# Reading an antibody interface on a bacterial helix-turn-helix protein

The target is a bacterial protein of the helix-turn-helix family, and the sequence used here may be a single domain of it. The binder is an antibody Fv, made of a heavy-chain and a light-chain variable domain.

Target sequence: MPRIDERSWKKIFELGNNGKYDDEAYAEILATVLNLRVEKGLTQSDVARISGLSTSMISKIESQYTVPSVKNFLRYIFALDLDWELVHKR

Starting antibody: VH: EVQLVQSGAEVKKPGESLRISCKGSGYSDTIDFTEWVRQMPGKGLEWMGDIISYYEFTNYSPSFQGHVTISADKSISTAYLQWSSLKASDTAMYYCARRSFGSVKRTIYWGQGTLVTVSS VL: DIVMTQTPLSLPVTPGEPASISCKSSQSLLEPGTGKQDLTWYLQKPGQSPQLLIYWGTKRASGVPDRFSGSGSGTDFTLKISRVEAEDVGVYYCQNRNAGSFTFGQGTKLEIK

Folding the sequences together gives this model.
């Protein structure tokens, strides 16, 4: 039985535990937020100034080159006059 | 209906201070970008800088950094452009432009312009 | 700062004829990942404040006739007027909105000849 370090187990766990749904949900959320930015006529530079993130960071988030920390993602959506809430699954 | 009304024309001498204003009315959004644009006589448009009124975050063109001050009083929907010491080369028309970021449709409103004449 | 270069600087046109104005930026105005171009066009009619024509390089502002169209990508942009009318007289400006300093082109004066 091959040895797998803890980081490898976490990666396997994530892929096997709703990973596909989670990736699709994140992509859908991001697409919605991005469309709002474009509809508002705000540039990536405008959002960077409001959020305190770099323009490079905004670009990487929107292209899905990086997945930001929760704090940085909140900065991004708050800069677009959005909020968030947690809802219970049924 | 959104309108931007700028303060009246000014005739000044070199070395004098000046503050001109850009007041919005009919504005429904709490957060906006107010930009200042210079147009020297017979010349093109030059972007000077802007302010996000709610946060009072300013950004200046390198050509104007340190030469003017942009400020705002969000309680009266007014932005300001200020010189501590005018030069003859400051003779120009000054426009403000404002855009809302709370609307889902891009709109840019322009003031009527403020003519500033600086001569000895 | 991004330098915006317009050509021609003066554009005499016969009414009903097309017109084309070029704007070139010293750096790409492309938003990575979105494909949007941070390029805006304005018209300043004689004695008036500027007015928005085109944003995102290609989108007409509200109330702008469909004879106006914007195109181009990266560093090269074009404003076209399919049939020039007398009311189109004025100075046309492109503006970069990609960087923190939103520089204008020099302007193109459109005149009826």
């Amino acid at each position: 039985m091959p040895r797998i370090d803890e980081r490898s187990w976490k990666k396997i766990f994530e892929l096997g535990n709703n990973g596909k749904y989670d990736d699709e949900a994140y992509a859908e959320i991001l697409a919605t937020v991005l469309n709002l930015r474009v509809e508002k006529g705000l540039t990536q530079s405008d959002v960077a100034r409001i959020s305190g993130l770099s323009t490079s960071m905004i670009s990487k988030i929107e292209s899905q080159y990086t997945v930001p920390s929760v704090k940085n993602f909140l900065r991004y959506i708050f800069a677009l006059d959005l909020d968030w809430e947690l809802v219970h699954k049924r | 209906e959104v309108q931007l009304v700028q303060s009246g024309a000014e005739v000044k001498k070199p070395g004098e201070s000046l503050r001109i204003s850009c007041k919005g009315s009919g504005y429904s959004d709490t957060i906006d970008f107010t930009e200042w644009v210079r147009q020297m006589p017979g010349k093109g448009l030059e972007w000077m800088g802007d302010i996000i009124s709610y946060y009072e975050f300013t950004n200046y063109s390198p050509s104007f950094q340190g030469h003017v001050t942009i400020s705002a009083d969000k309680s009266i929907s007014t932005a300001y452009l200020q010189w501590s010491s005018l030069k003859a080369s400051d003779t120009a028309m000054y426009y403000c432009a404002r855009r809302s970021f709370g609307s889902v449709k891009r709109t840019i409103y322009w003031g009527q312009g403020t003519l500033v004449t600086v001569s000895s | 700062d991004i330098v915006m270069t317009q050509t021609p600087l003066s554009l005499p046109v016969t009414p009903g004829e097309p017109a084309s104005i070029s704007c070139k930026s010293s750096q790409s105005l492309l938003e990575p990942g979105t494909g949007k171009q941070d390029l805006t066009w304005y018209l300043q009619k004689p004695g008036q404040s500027p007015q928005l024509l085109i944003y995102w390089g290609t989108k007409r502002a509200s109330g702008v006739p469909d004879r106006f169209s914007g195109s181009g990508s990266g560093t090269d942009f074009t404003l076209k007027i399919s049939r020039v009318e007398a009311e189109d007289v004025g100075v046309y400006y492109c503006q970069n909105r990609n960087a923190g300093s939103f520089t204008f082109g020099q302007g193109t004066k459109l005149e009826i000849k």

The site centered on a short target loop, G41, L42 and T43, and the helices on either side. The preceding helix presented L34, R37 and V38, and the following one presented Q44, D46, R49 and I50. In the starting model, the heavy chain mainly covered the latter helix, while the light chain lay over the former helix and the loop. Residues are numbered sequentially along each chain, not by a standard antibody scheme.

All structures and effects on binding described here came from computation, not from experiment. Each mutant was built from, and compared with, the current lead, meaning the best design up to that point.

## 1. Heavy-chain D50T and light-chain R97K

Combining heavy-chain D50T with light-chain R97K gave a poorer predicted binder than the starting design. D50, in CDR-H2, had formed a salt bridge with target R49, whereas R97, in CDR-L3, only grazed target T43. The mutant could not be placed reliably on the target, so its contacts were unknown. Threonine cannot supply the negative charge for that bridge, making D50T the likelier cause, although the mutations were not separated.

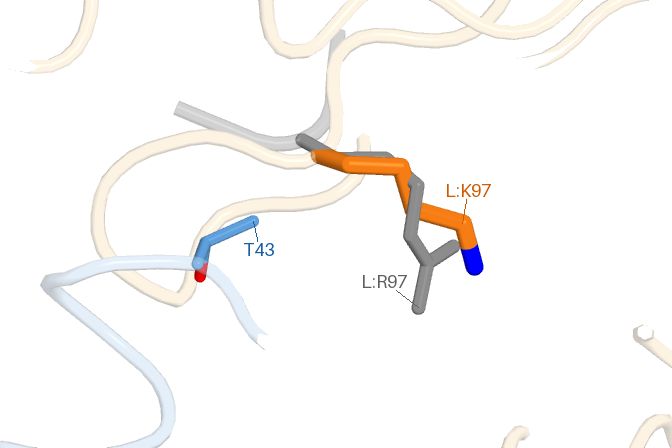
Light-chain R97K near target T43, overlaid on the earlier pose, with the old side chain in gray, the new one in orange and target residues in blue. Only one of the repeated predictions is pictured each time, with dashes for its possible hydrogen bonds; the discussion ignores those that don't recur across predictions.

## 2. Heavy-chain D50R and light-chain D38N

Predicted affinity fell with heavy-chain D50R and light-chain D38N, and again no dependable pose emerged. Arginine at position 50 would face target R49 with a like charge, plausibly turning attraction into repulsion. D38, in CDR-L1, had rested against target T43, and its share of the loss was unclear. The starting design remained the current lead.

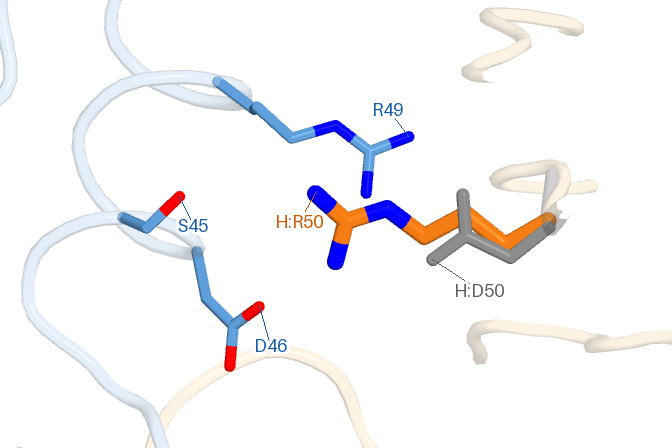
Heavy-chain D50R overlaid on the earlier pose, with target S45, D46 and R49.

## 3. Heavy-chain F101I

With heavy-chain F101I, the modelled interface improved greatly. In CDR-H3, the phenylalanine had lain against target L42 and I50. Isoleucine kept the L42 contact, reached target D81 and made a backbone hydrogen bond to target K40. Other heavy-chain residues gained hydrogen bonds too: Y55 to the backbone of target I50, S103 through its backbone to target K40, and R106 backbone to backbone with target E39.

A smaller, branched hydrophobic side chain may have let the loop settle closer, where its main chain could pair with the target. This mutant became the current lead.

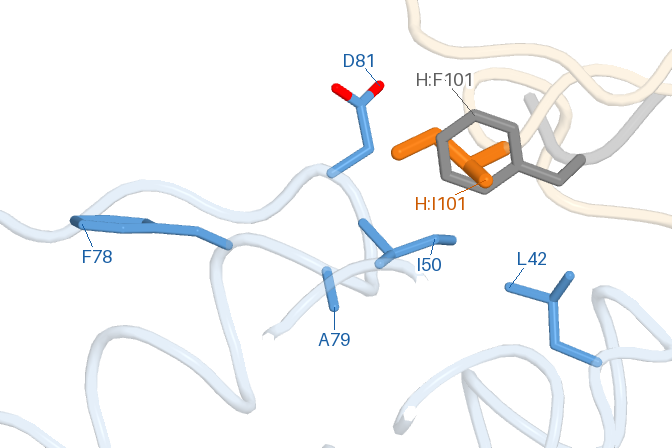
Heavy-chain F101I among target L42, I50, F78, A79 and D81.

## 4. Light-chain P32Q

Light-chain P32Q was predicted to be neutral. Proline and glutamine at this CDR-L1 position both made backbone hydrogen bonds to target Q44 and S59. Because these bonds used the main chain, the side chain could apparently change without disturbing them. The mutation was not kept.

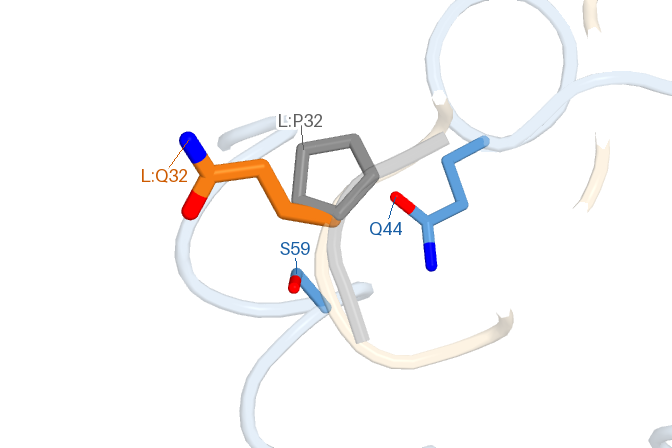
Light-chain P32Q beside target Q44 and S59.

## 5. Heavy-chain S103E and V104R

The CDR-H3 pair, heavy-chain S103E and V104R, produced a better predicted binder. The contacts did not explain why. S103 had made a backbone hydrogen bond to target K40, which E103 merely brushed, and R104, like the valine before it, had only marginal contact with target E39 and K40. Heavy-chain R106 also lost its backbone bond to target E39, light-chain P32 its bond to target S59, and light-chain K59 a salt bridge with target E39.

The new charges complemented target K40 and E39, so general electrostatic attraction may have helped. Neither mutation could be credited alone, and both entered the current lead.

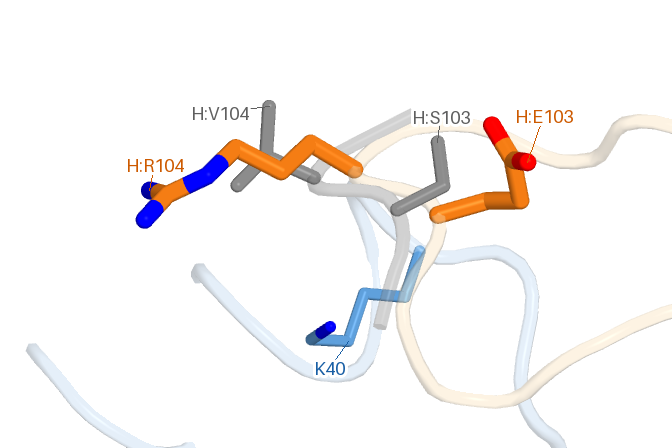
Heavy-chain S103E and V104R near target K40.

## 6. Light-chain E31H and P32K

Light-chain E31H together with P32K was computed to be strongly unfavorable. E31, in CDR-L1, had formed a salt bridge with target R37 and both packed against target Q44 and hydrogen-bonded to its backbone, despite lying near the like charge of target E62. P32 had made a backbone bond to Q44 as well.

The mutant's binding mode was unresolved. Histidine lacks the carboxylate that paired with R37, and lysine added positive charge nearby, so either could have contributed. The pair was discarded.

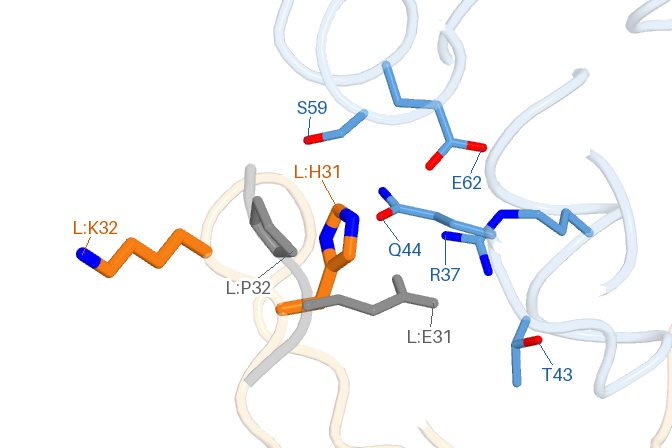
Light-chain E31H and P32K overlaid on the earlier pose, with target R37, T43, Q44, S59 and E62.

## 7. Heavy-chain I101V

Heavy-chain I101V left predicted affinity essentially unchanged. In the current lead, isoleucine contacted target L42, I50 and D81. The shorter valine retained only L42 of these, but preserved the backbone hydrogen bond to target K40, while heavy-chain R104 gained a salt bridge with target E39. The L42 contact and the backbone bond may therefore have mattered more than the extra reach, or the new bridge may have compensated. Isoleucine stayed.

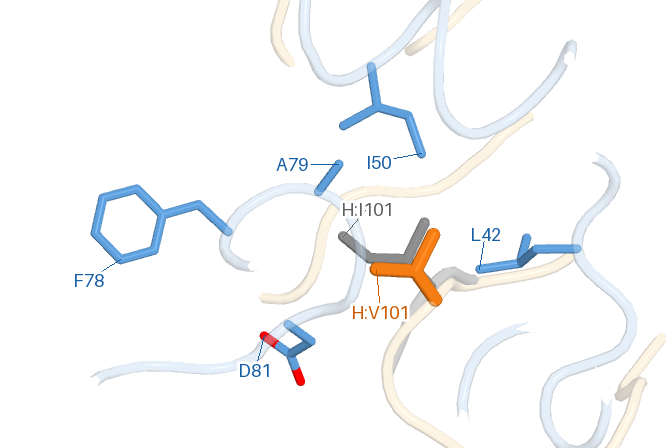
Heavy-chain I101V with target L42, I50, F78, A79 and D81.

## 8. Heavy-chain D50Q and light-chain W56D

The modelled interface deteriorated sharply with heavy-chain D50Q and light-chain W56D. W56, in CDR-L2, had spread across target V38, G41, L42 and T43 and hydrogen-bonded to the backbone of V38. Glycine has no side chain, so this turn offers a surface that a broad, flat ring can cover and a small, charged aspartate cannot. Glutamine also removed the charge opposite target R49. No trustworthy pose was found, either loss might have been responsible, and neither mutation was retained.

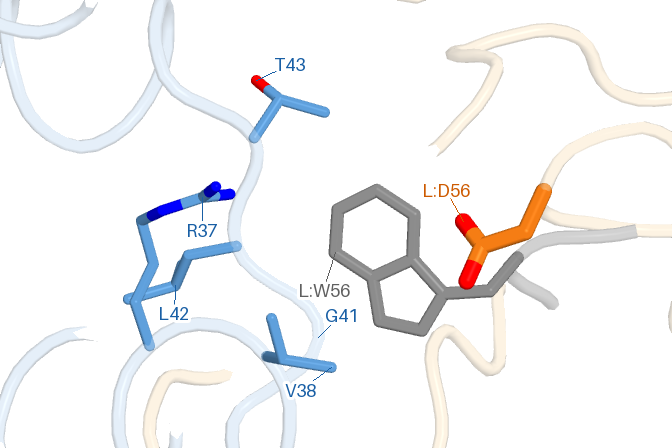
Light-chain W56D with target R37, V38, G41, L42 and T43.

## 9. Light-chain E31R and W56Y

The mutant carrying light-chain E31R and W56Y was a much poorer predicted binder, with no well-defined placement on the target. Arginine would put a positive charge where E31 had paired with target R37. Tyrosine kept an aromatic ring at position 56, but a smaller one, without the indole NH that can donate a hydrogen bond to the backbone of target V38. The effects could not be disentangled, and the current lead stood.

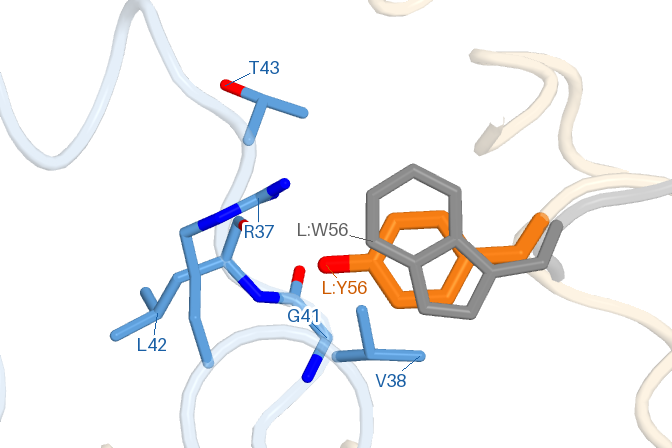
Light-chain W56Y overlaid on the earlier pose, with target R37, V38, G41, L42 and T43.

## 10. Heavy-chain F57Q and light-chain S101P

Predicted affinity rose with heavy-chain F57Q and light-chain S101P. F57, in CDR-H2, had only skimmed target R49 in the current lead. Glutamine hydrogen-bonded to both its backbone and its side chain, as suits an amide that can donate and accept. Heavy-chain R104 also formed its salt bridge with target E39.

Light-chain position 101, in CDR-L3, had no persistent target contact as either serine or proline. The visible gains pointed toward Q57, but proline could have helped by stiffening its loop. Both mutations were carried into the current lead.

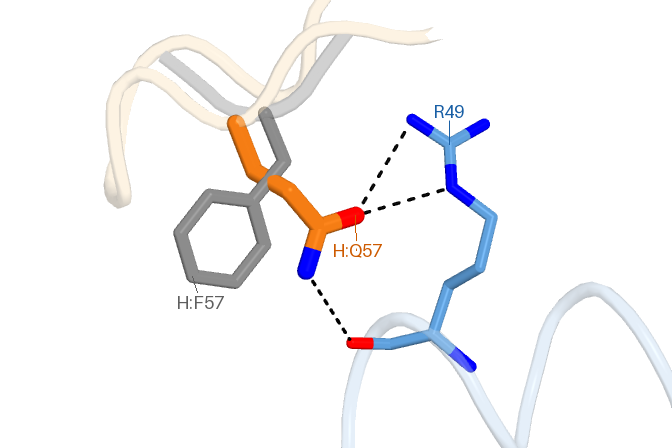
Heavy-chain F57Q beside target R49.

## 11. Light-chain E31N

Light-chain E31N was predicted to be strongly deleterious, and the complex could no longer be modelled with confidence. This single mutation isolated position 31. Asparagine can still hydrogen-bond, but it is shorter and uncharged, so it could not reproduce the salt bridge to target R37 and might not reach target Q44. Relief from the like charge of target E62 apparently did not compensate. Glutamate was retained.

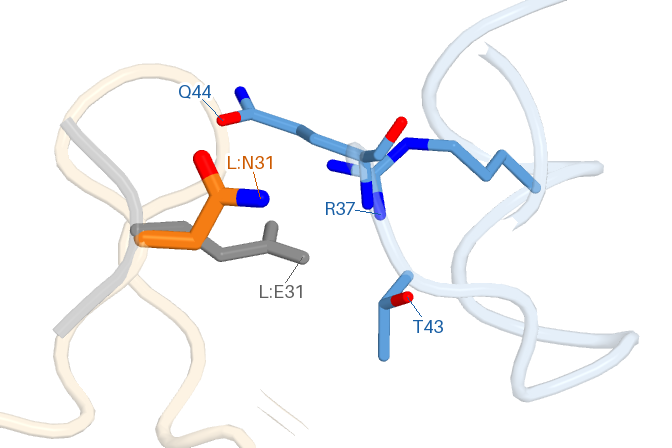
Light-chain E31N overlaid on the earlier pose, with target R37, T43 and Q44.

## 12. Light-chain D38Y

Predicted affinity dropped steeply with light-chain D38Y. Tyrosine lay against target T43, as aspartate had, and packing appeared between heavy-chain I101 and target I50 and between light-chain T34 and target V38. However, heavy-chain R106 lost its hydrogen bond to the backbone of target G41, light-chain P32 lost its bond to target Q44, and light-chain E31 was no longer close to target E62.

The bulky ring may have displaced neighboring loops, trading well-aligned hydrogen bonds for less useful packing. The mutant was set aside.

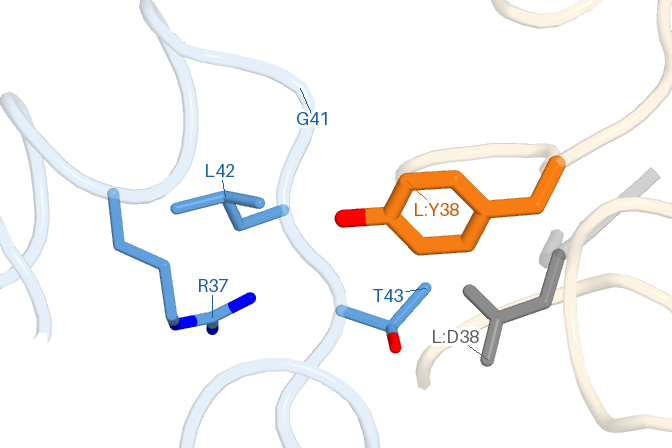
Light-chain D38Y with target R37, G41, L42 and T43.

## 13. Heavy-chain T58P

The computed effect of heavy-chain T58P was negligible. Both threonine and proline sat at the fringe of the interface in CDR-H2, making scant contact with target R49. Heavy-chain Q57 lost its hydrogen bond to the R49 side chain, while heavy-chain I101 gained packing on target I50. These changes may have offset each other, or both may have been minor. The current lead kept threonine.

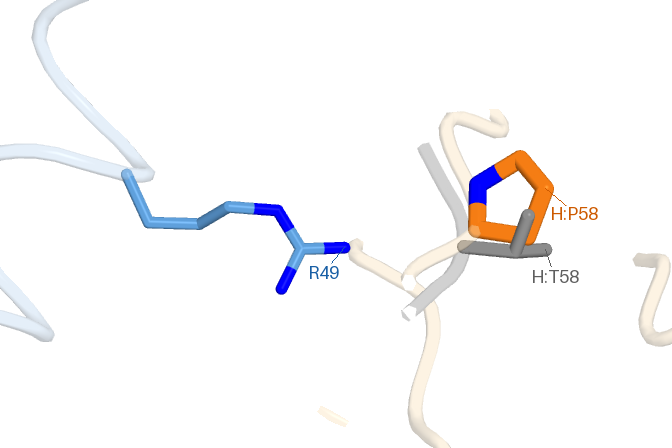
Heavy-chain T58P near target R49.

## 14. Heavy-chain D50Y and light-chain Y55V

Heavy-chain D50Y with light-chain Y55V made a far poorer predicted binder. Y50 had only a glancing contact with target R49 in place of the salt bridge. Heavy-chain F33 also stopped packing against that arginine, and heavy-chain Q57 lost its bond to the side chain. In the light-chain framework, Y55 had covered target G41, but valine made no lasting contact. Both regions thus lost interactions, the damage could not be apportioned, and the pair was dropped.

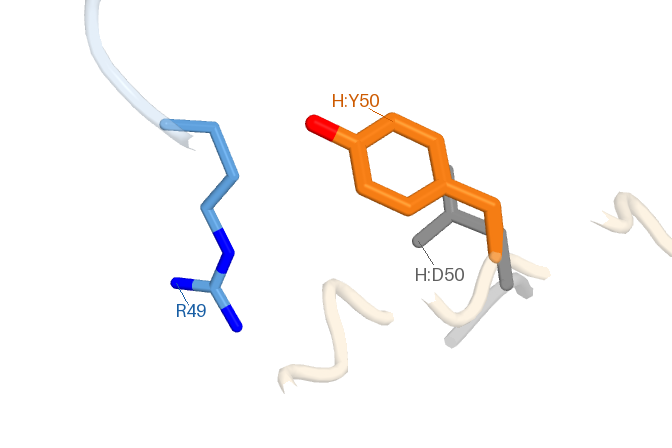
Heavy-chain D50Y beside target R49.

## 15. Heavy-chain D50N

On its own, heavy-chain D50N was computed to be highly unfavorable, and it yielded no reliable pose. Asparagine nearly matches aspartate in size and shape but lacks its charge. This was the clearest evidence that the salt bridge with target R49 mattered, an inference consistent with the poorer predictions for mutants bearing threonine, arginine, glutamine or tyrosine here. Aspartate remained.

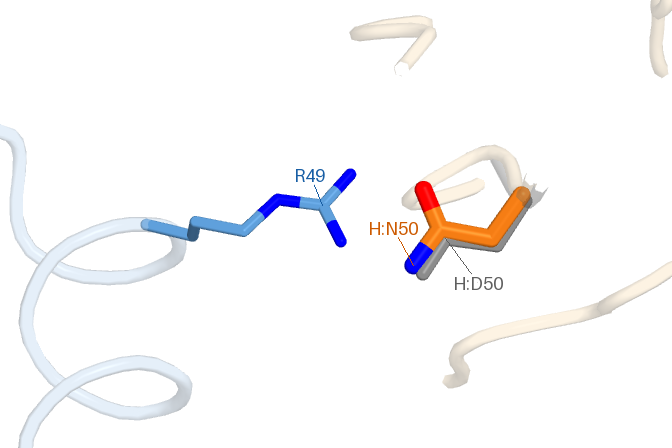
Heavy-chain D50N overlaid on the earlier pose, with target R49.

## 16. Heavy-chain I52Y and light-chain Y55W

With heavy-chain I52Y and light-chain Y55W, the modelled interface deteriorated markedly. I52, in CDR-H2, had packed against target R49, whereas tyrosine contacted target I50 instead, and heavy-chain Y55 lost its own packing on I50. Light-chain W55 kept the contact with target G41 and added target E39. Heavy-chain E103 gained a backbone bond to target K40, but heavy-chain I101 lost target D81.

Enlarging the side chains may have crowded residues that already fitted well, though neither mutation was tested alone. The current lead was unchanged.

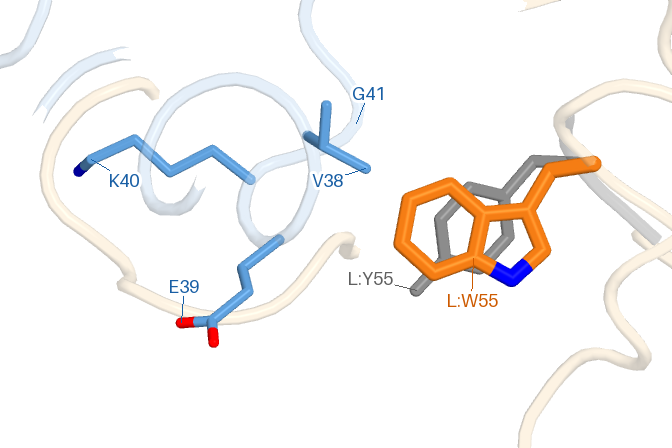
Light-chain Y55W with target V38, E39, K40 and G41.

## 17. Heavy-chain F33K and light-chain W56Y

Heavy-chain F33K combined with light-chain W56Y caused a large fall in predicted affinity and left the pose uncertain. F33, in CDR-H1, had packed against target D46, R49 and I50. Lysine might in principle pair with D46, but it would remove the aromatic surface and bring positive charge near R49. W56Y again reduced the ring covering target V38 through T43. Since W56Y was never tested alone, its own cost remained unknown. Neither mutation was adopted.

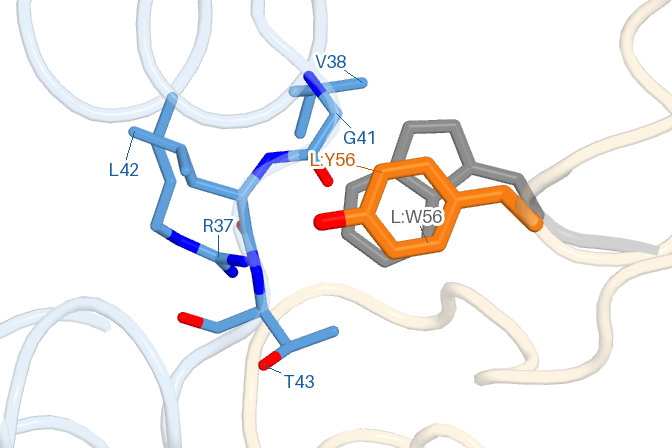
Light-chain W56Y overlaid on the earlier pose, beside target R37, V38, G41, L42 and T43.

## The final design

The best design was mutant 10, carrying heavy-chain F57Q, F101I, S103E and V104R and light-chain S101P. It was a far better predicted binder than the starting antibody, and its interface was modelled with confidence.

Final antibody: VH: EVQLVQSGAEVKKPGESLRISCKGSGYSDTIDFTEWVRQMPGKGLEWMGDIISYYEQTNYSPSFQGHVTISADKSISTAYLQWSSLKASDTAMYYCARRSIGERKRTIYWGQGTLVTVSS VL: DIVMTQTPLSLPVTPGEPASISCKSSQSLLEPGTGKQDLTWYLQKPGQSPQLLIYWGTKRASGVPDRFSGSGSGTDFTLKISRVEAEDVGVYYCQNRNAGPFTFGQGTKLEIK

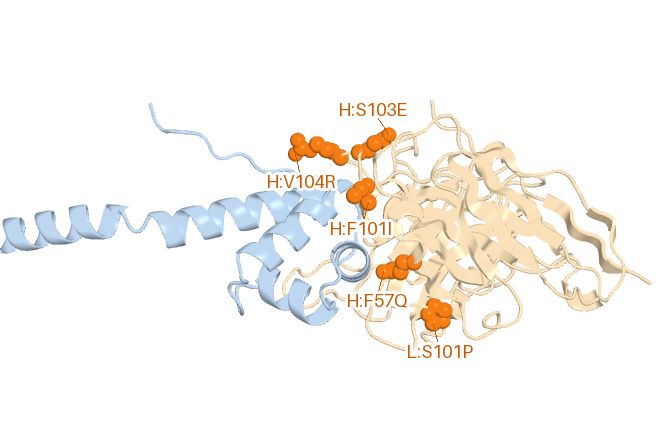
The whole final complex, with the target in pale blue, the binder in pale orange and side chains that differ from the start as orange spheres.

## What the target wants from a binder

The predictions favored acidic partners for the target's arginines: heavy-chain D50 for R49 and light-chain E31 for R37. Even a neutral amide at either position was predicted to be very costly. Heavy-chain F33, I52 and Q57 surrounded R49 with packing and hydrogen bonds, while heavy-chain R99 paired with target D46 throughout without being mutated.

At heavy-chain position 101, the models preferred a branched aliphatic residue, isoleucine or valine, against target L42, with the CDR-H3 backbone bonding to target E39 and K40. Heavy-chain E103 and R104 were favored as a pair. Over the target's G41 turn, the best models kept the aromatic light-chain Y55 and W56, although the evidence for each came only from double mutants. Light-chain P32Q and heavy-chain T58P were tolerated.

The predictions argued against removing or reversing either acidic anchor, placing a bulky ring at light-chain position 38, and enlarging heavy-chain I52 and light-chain Y55 together. Matched charges and side chains that left room for backbone hydrogen bonds fared better in the models than added bulk.